# Fitting a minibinder to a BadM/Rrf2 family regulator

How does a small protein grip a surface that mixes charge with grease? That was the problem posed by our target, a bacterial BadM/Rrf2 family transcriptional regulator. Its site set lysines and arginines beside hydrophobic side chains, so a partner had to cover nonpolar surface without stranding polar groups away from water.

The target sequence: MQVSKTLDYAVRSLTYLSKEPVGRLSIKEISQNQHIPLNYLAKIMRKLVNKGIVQSMVGPEGGYVLRKSPREITLREVYEAIEGDFRMIDCMEKDSICILHENCAQLPVWDKLQISMVKILESTTLEDMLKQKREVM

The starting binder, 82 residues long: SIDELLAAGPPELRRRLVDQHAEDSREAIAEGDTDGFDPALEREVLRAIPGITDEEIDRVLSEQRQALAEHARRRVEEERRQ

Predicted complex (target, then binder):
């Protein structure tokens, strides 16, 4: 697993959106504040809308709002919106040809790591990240 | 803030940010994400970068137009093969 540029941009955009007192930001405001080109940001927001994390507002002012509270938005669902299913190695995919690895000495280790990382992603909310102490970050 | 660092820092920092902006935009276009492109609005976004020059802005917009044209040519070529 790797934190991609797209995931970084998504988390930064969501953090900025959650801090805005009005709760709505235009694509221009997010683009300027986070230094993300409009077309790249449009890609990110489309993925977040499709996953139900943000909502695109209709009307002349437009913009984006969080569809639910920052305490309800897990890093797991943000990751999945951007990257798809989380996997440590290819052998963990259901259509993998790695059937011979049922006897693999390594697979139990990677499975434990994946479970642990998924647990962290599931238990970390956008609100938790906003409140984290400096020494952890 | 990042804007404060750009205003007070070496010009190299701004140049890196502008280059990253251009690269990110080209990458998205190559993946087929062309719907969010608005040159006038993009110019406004770029003007918010402290110390940016009109030459830098024009370069980014030109590279975006070139990437869009390249994407369109690739789509036409793919459709001809089918």
């Amino acid at each position: 697993m790797q934190v991609s540029k797209t995931l970084d941009y998504a988390v930064r955009s969501l953090t900025y959106l959650s801090k805005e007192p009005v709760g709505r930001l235009s694509i221009k405001e997010i683009s300027q504040n986070q230094h993300i080109p409009l077309n790249y940001l449009a890609k990110i927001m489309r993925k977040l809308v499709n996953k139900g994390i943000v909502q695109s507002m209709v009307g002349p002012e437009g913009g984006y709002v969080l569809r639910k509270s920052p305490r309800e938005i897990t890093l797991r669902e943000v990751y999945e919106a951007i990257e798809g299913d989380f996997r440590m190695i290819d052998c963990m995919e259901k259509d993998s040809i790695c059937i011979l690895h049922e006897n693999c000495a390594q697979l139990p280790v990677w499975d434990k790591l994946q479970i642990s990382m998924v647990k962290i992603l599931e238990s970390t909310t956008l609100e938790d990240m906003l409140k984290q102490k400096r020494e952890v970050m | 803030s990042i804007d404060e660092l750009l205003a007070a820092g070496p010009p190299e920092l701004r140049r890196r940010l502008v280059d990253q902006h251009a690269e990110d935009s080209r990458e998205a276009i190559a993946e087929g994400d062309t719907d969010g492109f608005d040159p006038a609005l993009e110019r406004e976004v770029l003007r918010a970068i402290p110390g940016i020059t009109d030459e830098e802005i024009d370069r980014v917009l030109s590279e975006q137009r070139q990437a869009l044209a390249e994407h369109a040519r690739r789509r036409v070529e793919e459709e001809r093969r089918q």

Every structure and outcome here was computed, and none was tested at the bench. Each trial mutated the best binder so far, called the template, and was compared with it.

## Trial 1

Together, p.Ile29Tyr, p.Glu42Leu and p.Val45Lys were predicted to impair binding severely. Binder Glu42 had hydrogen-bonded to the backbone of target Leu38, Val45 had nestled against target Ser31, Gln32 and Leu38, and Ile29 had grazed target Asn39. The variant could not be placed reliably, though a charge in valine's snug position may have been costly.

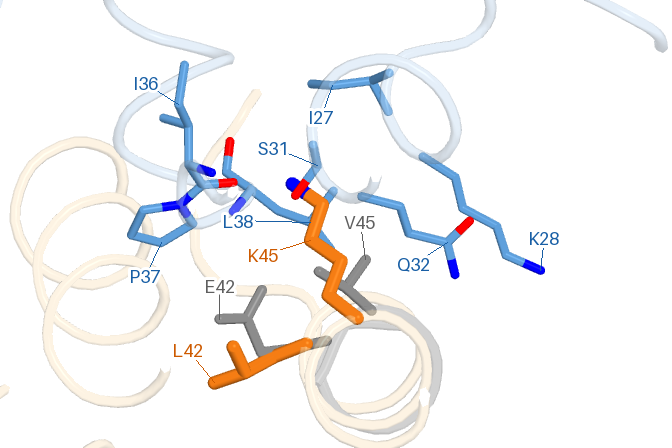
Mutations p.Val45Lys and p.Glu42Leu are overlaid on the template's pose near target Ser31, Gln32 and Leu38, with old side chains gray, new ones orange and target residues blue. Dashes in these pictures mark polar contacts in a single prediction; a bond that most other predictions lack is treated as absent in the text.

## Trial 2

The set p.His21Asn, p.Glu27Gly and p.Leu41Asp was expected to hurt. Binder Asn21 kept histidine's contact with target Pro37 and added a hydrogen bond to the target's His35 backbone. Binder Asp41 paired with target Lys28 but gave up target Leu38. Meanwhile, target Lys5 lost its salt bridges to binder positions 24 and 27, so the losses apparently outweighed the gains.

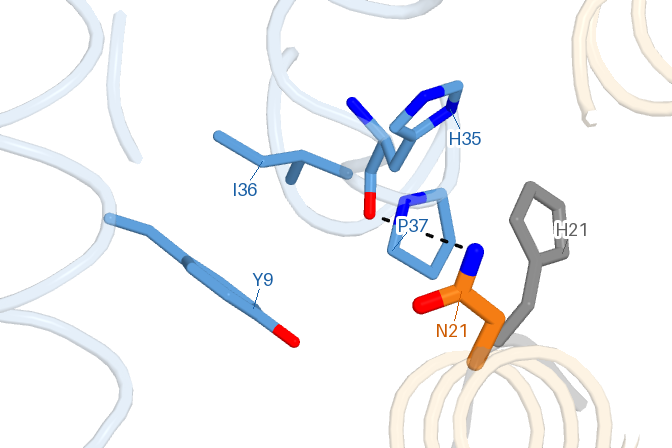
Mutation p.His21Asn is shown with target His35 and Pro37.

## Trial 3

The calculation strongly disfavored p.Leu17Met, p.Asp24Glu and p.Leu46Val. Binder Leu17 had rested on target His35, while Leu46 had no lasting contact. Binder Asp24 had lain against target Pro37 and Tyr40, forming a salt bridge to target Lys5 and a hydrogen bond to target Tyr9. No dependable complex emerged; perhaps glutamate, despite its matching charge, was too long.

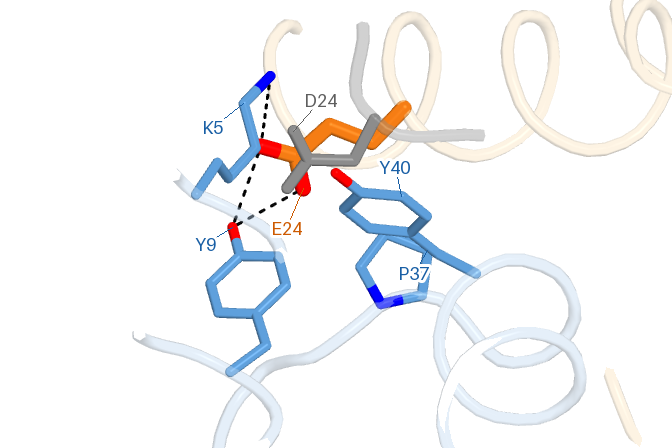
Mutation p.Asp24Glu appears among target Lys5, Tyr9, Pro37 and Tyr40.

## Trial 4

With p.Asp3Pro, p.Leu17Tyr and p.Asp38Gln, the design was predicted to bind far more weakly. Binder Asp3 and Leu17 had held target His35 by a hydrogen bond and by packing, whereas binder Asp38 had only brushed target Leu38. The new arrangement was uncertain, but proline cannot reproduce aspartate's side-chain bond, and tyrosine may have crowded the histidine.

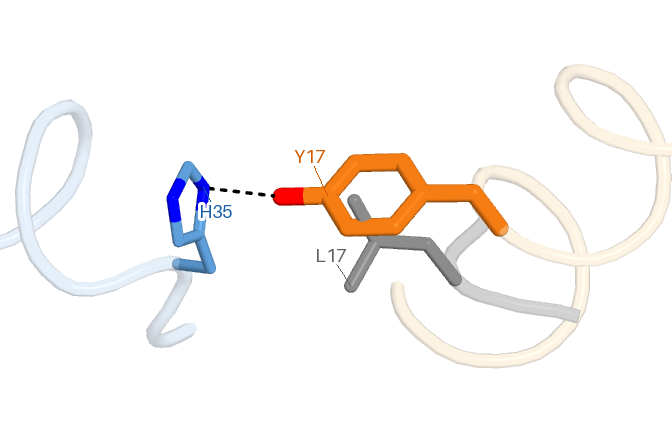
Mutation p.Leu17Tyr is drawn beside target His35.

## Trial 5

Combining p.Glu27Trp, p.Leu41Arg and p.Val45Asn was expected to hurt badly. It removed a salt bridge to target Lys5 and made two hydrophobic neighbors of target Leu38 polar. No convincing fit was found, and repulsion between the new arginine and target Lys28 may have added to the trouble.

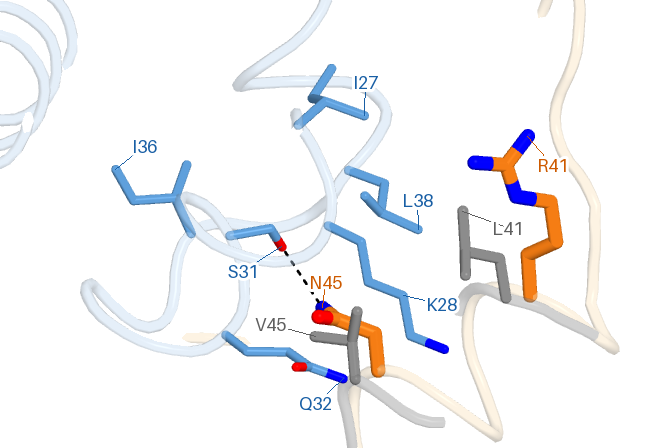
Mutations p.Val45Asn and p.Leu41Arg appear with target Lys28, Ser31, Gln32 and Leu38.

## Trial 6

The trio p.Asp24Tyr, p.Glu31Gln and p.Leu41Trp was heavily disfavored by the calculation. Two acids that had paired with target Lys5 and Lys43 became neutral, and a bulky indole replaced the leucine against target Lys28 and Leu38. The complex was poorly defined, and no single mutation could be blamed.

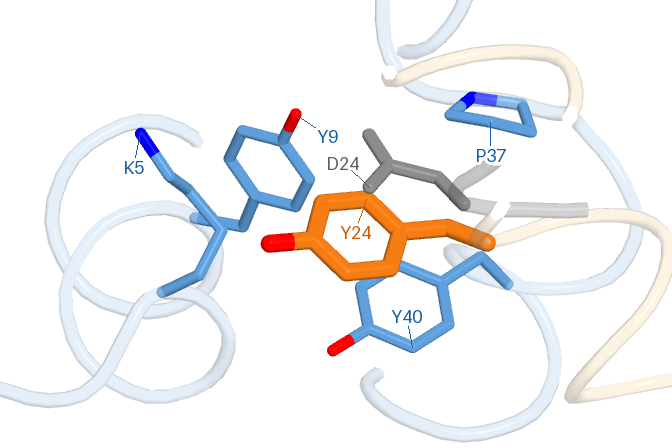
Mutation p.Asp24Tyr is shown with target Lys5, Tyr9, Pro37 and Tyr40.

## Trial 7

On its own, p.Asp24Gly was predicted to impair binding greatly. Glycine had no side chain to offer target Lys5, Tyr9, Pro37 or Tyr40, and the binder found no settled position. This suggested that the aspartate was an anchor, although glycine may also have loosened the binder's second helix.

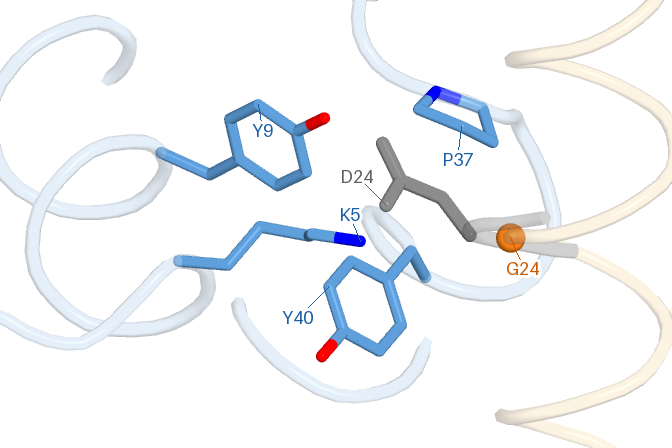
Mutation p.Asp24Gly is drawn near target Lys5, Tyr9, Pro37 and Tyr40.

## Trial 8

With p.Gly36Tyr, p.Phe37His and p.Glu42Ala, the design was predicted to bind more tightly, and it replaced the starting binder as the template. Where glycine had made no lasting contact, the loop's new tyrosine lay across target Ile27, Leu38, Asn39 and Ala42. Binder His37 merely grazed target Asn39, and binder Ala42 gave up glutamate's hydrogen bond to target Leu38.

The backbones of binder Tyr36 and Asp33 now bonded to target Asn39, while that of binder Ser25 let go. The added aromatic packing seemed the likeliest benefit, but it was never tested alone.

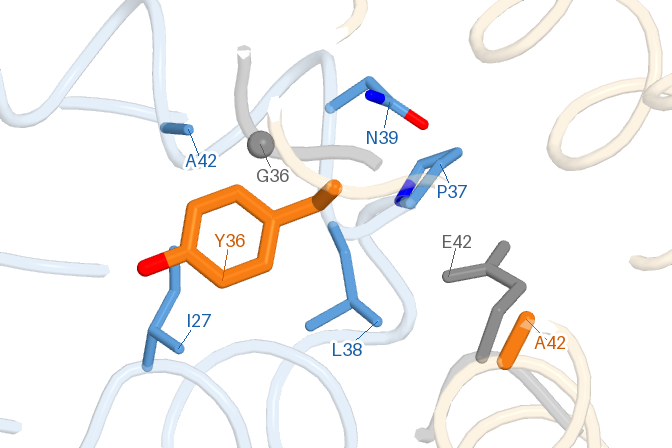
Mutations p.Gly36Tyr and p.Glu42Ala appear with target Ile27, Leu38, Asn39 and Ala42.

## Trial 9

The set p.Tyr36Met, p.Val45Gln and p.Ala48Asn was expected to hurt greatly. Methionine retained only target Asn39 among the tyrosine's partners, and binder Asn48 skimmed target Gln32 where alanine had sat closely. Binder Gln45 gained hydrogen bonds to target Ser31 and Ile36, but binder Leu41 came away from target Lys28 and Leu38. New polar bonds seemed a poor exchange for lost packing.

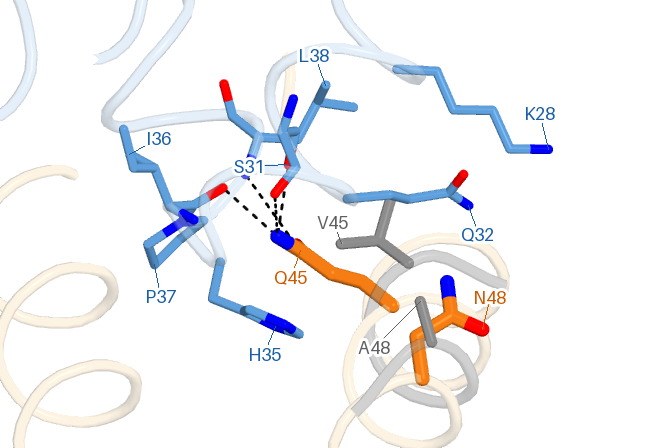
Mutations p.Val45Gln and p.Ala48Asn are shown near target Ser31, Gln32, His35 and Ile36.

## Trial 10

The calculation sharply disfavored p.Ile2Thr, p.Glu44Phe and p.Ala48Ile. Binder Ile2 had leaned on target Gln34 and His35, Glu44 had formed a salt bridge with target Lys28, and Ala48 had met target Gln32. Without a trustworthy structure, lost packing, lost charge and crowding all remained possible causes.

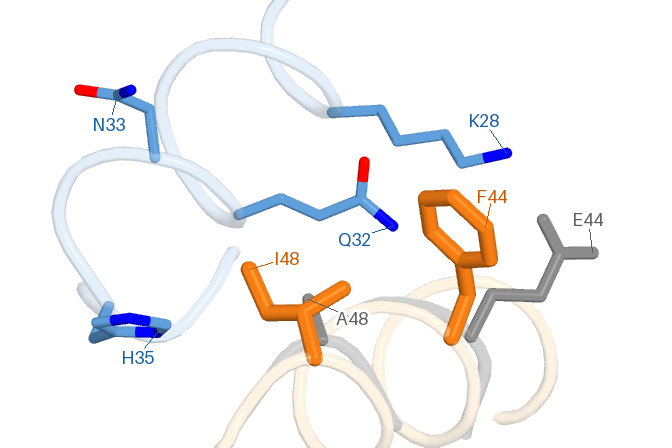
Mutations p.Glu44Phe and p.Ala48Ile are overlaid on the template's pose near target Lys28 and Gln32.

## Trial 11

The single mutation p.Asp33His was predicted to improve binding and was carried into the template. Histidine kept the backbone hydrogen bond to target Asn39 and the contact with target Lys43, while the salt bridge to target Arg46 became a hydrogen bond. Another backbone bond to target Asn39 shifted from binder Tyr36 back to Ser25. These exchanges did not clearly explain the gain.

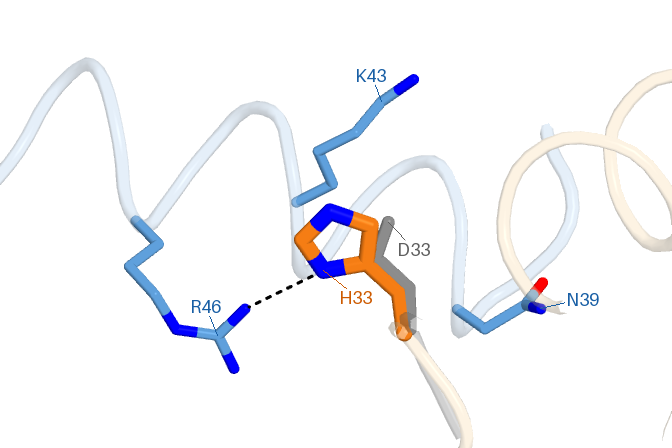
Mutation p.Asp33His appears with target Asn39, Lys43 and Arg46.

## Trial 12

Tried alone, p.Asp24Tyr was expected to hurt severely. No reliable complex formed in the prediction, as with glycine earlier. A large ring evidently could not stand in for the compact carboxylate between target Lys5 and Tyr9.

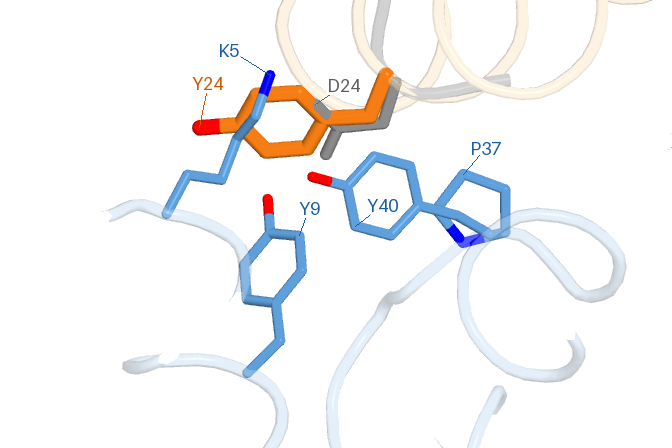
Mutation p.Asp24Tyr is overlaid on the template's pose among target Lys5, Tyr9, Pro37 and Tyr40.

## Trial 13

The p.Ile29Gln variant was predicted to bind much more weakly, and its placement was uncertain. Isoleucine had scarcely reached target Asn39, so the contacts offered little explanation. It may instead have supported the binder's own fold.

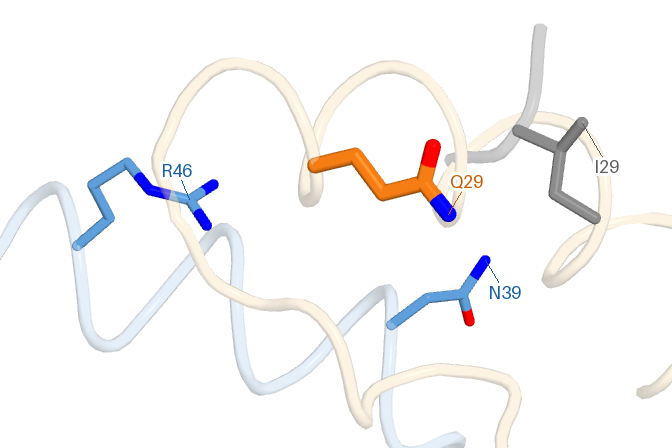
Mutation p.Ile29Gln is overlaid on the template's pose near target Asn39 and Arg46.

## Trial 14

Mutation p.Ala28Leu was strongly disfavored by the calculation. Alanine had fitted against target Asn39 and Tyr40, and with leucine no clear binding mode appeared. There was probably little room beyond a methyl group.

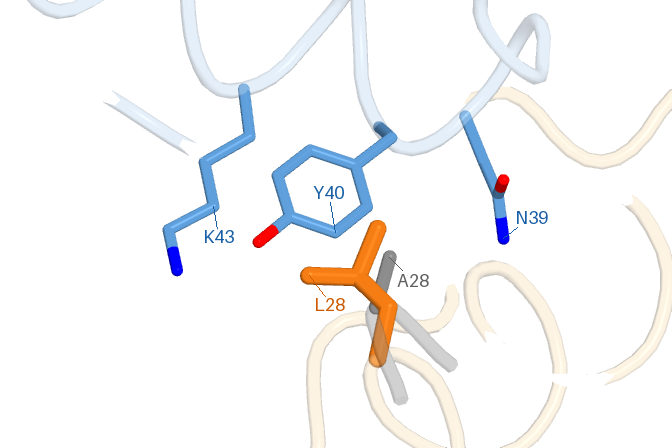
Mutation p.Ala28Leu is drawn with target Asn39, Tyr40 and Lys43.

## Trial 15

Together, p.Asp3Thr, p.Asp24Trp and p.Ala28Asn were predicted to impair binding drastically. They replaced a hydrogen-bond partner of target His35, removed an acid beside target Lys5, and enlarged two neighbors of target Tyr40. The geometry was unresolved, but the result agreed with the single mutations at binder positions 24 and 28.

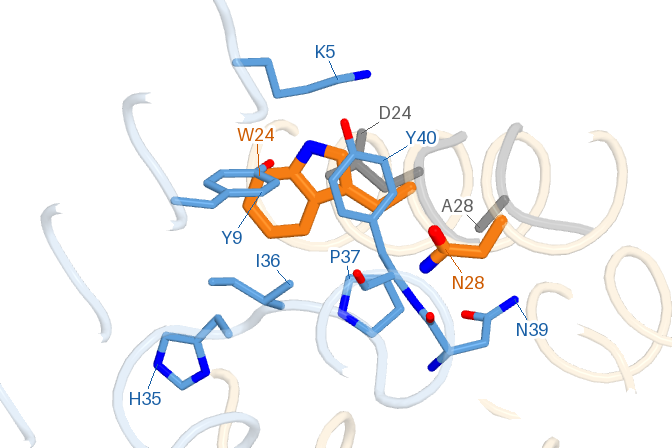
Mutations p.Asp24Trp and p.Ala28Asn are overlaid on the template's pose near target Lys5, Tyr9, Asn39 and Tyr40.

## Trial 16

With p.Gln20Arg, p.His33Asp and p.Glu44Asp, the design was predicted to bind far more weakly. Binder Gln20 had lightly touched target Lys5 and Tyr9, whereas arginine brought positive charge near target Arg12, plausibly repelling it. Binder Asp33 restored the salt bridge to target Arg46 but undid a favored mutation, and binder Asp44 kept glutamate's contacts. Elsewhere, binder Ile2 and Ile49 lost touch with target Gln34 and His35, respectively.

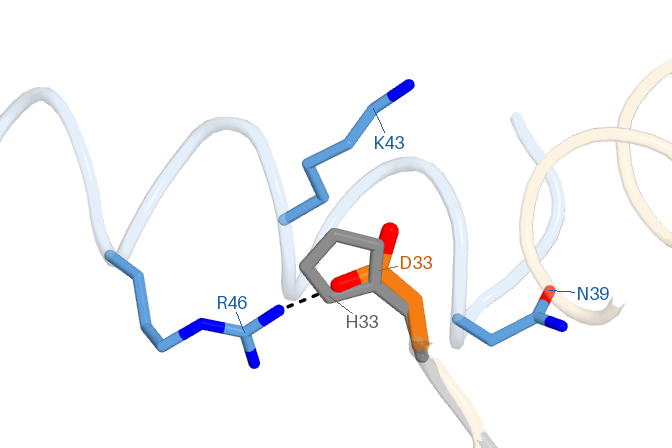
Mutation p.His33Asp is shown with target Asn39, Lys43 and Arg46.

## What the target asked of a binder

The best design came from trial 11. Carrying p.Asp33His, p.Gly36Tyr, p.Phe37His and p.Glu42Ala, it had a confidently modelled interface and was predicted to bind far more tightly than the start.

Its sequence: SIDELLAAGPPELRRRLVDQHAEDSREAIAEGHTDYHDPALAREVLRAIPGITDEEIDRVLSEQRQALAEHARRRVEEERRQ

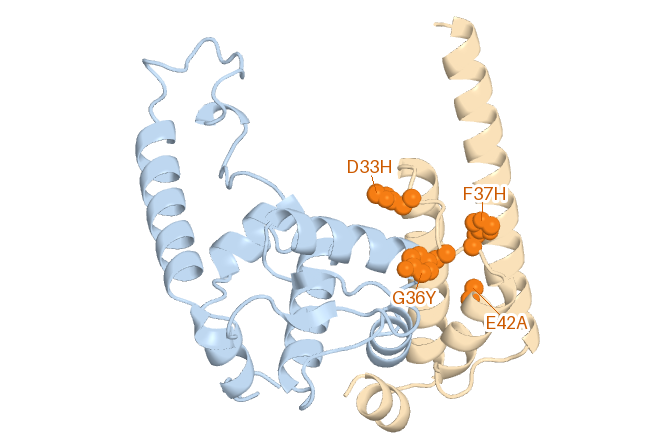
The whole final complex shows the target in pale blue and the binder in pale orange, with side chains that differ from the start as orange spheres.

Along the binder's second helix, the predictions favored a short acid, Asp24, facing target Lys5 and Tyr9, a small Ala28 against target Tyr40, and a retained Ile29. In the loop, they favored histidine over aspartate at 33 and, within a combined change, an aromatic Tyr36 over target Ile27 and Leu38.

The favored design also kept hydrophobic Leu41 and Val45 against target Leu38, and Ile2, Leu17 and Ile49 around target His35. Its acids Glu27, Glu31, Asp35 and Glu44 met target Lys5, Lys43, Arg46 and Lys28, respectively. None of these positions was tested singly.

The predictions argued most directly against replacing binder Asp24, enlarging Ala28 or making Ile29 polar. More tentatively, they discouraged placing positive charge near target Arg12, or trading hydrophobic packing for extra polar bonds.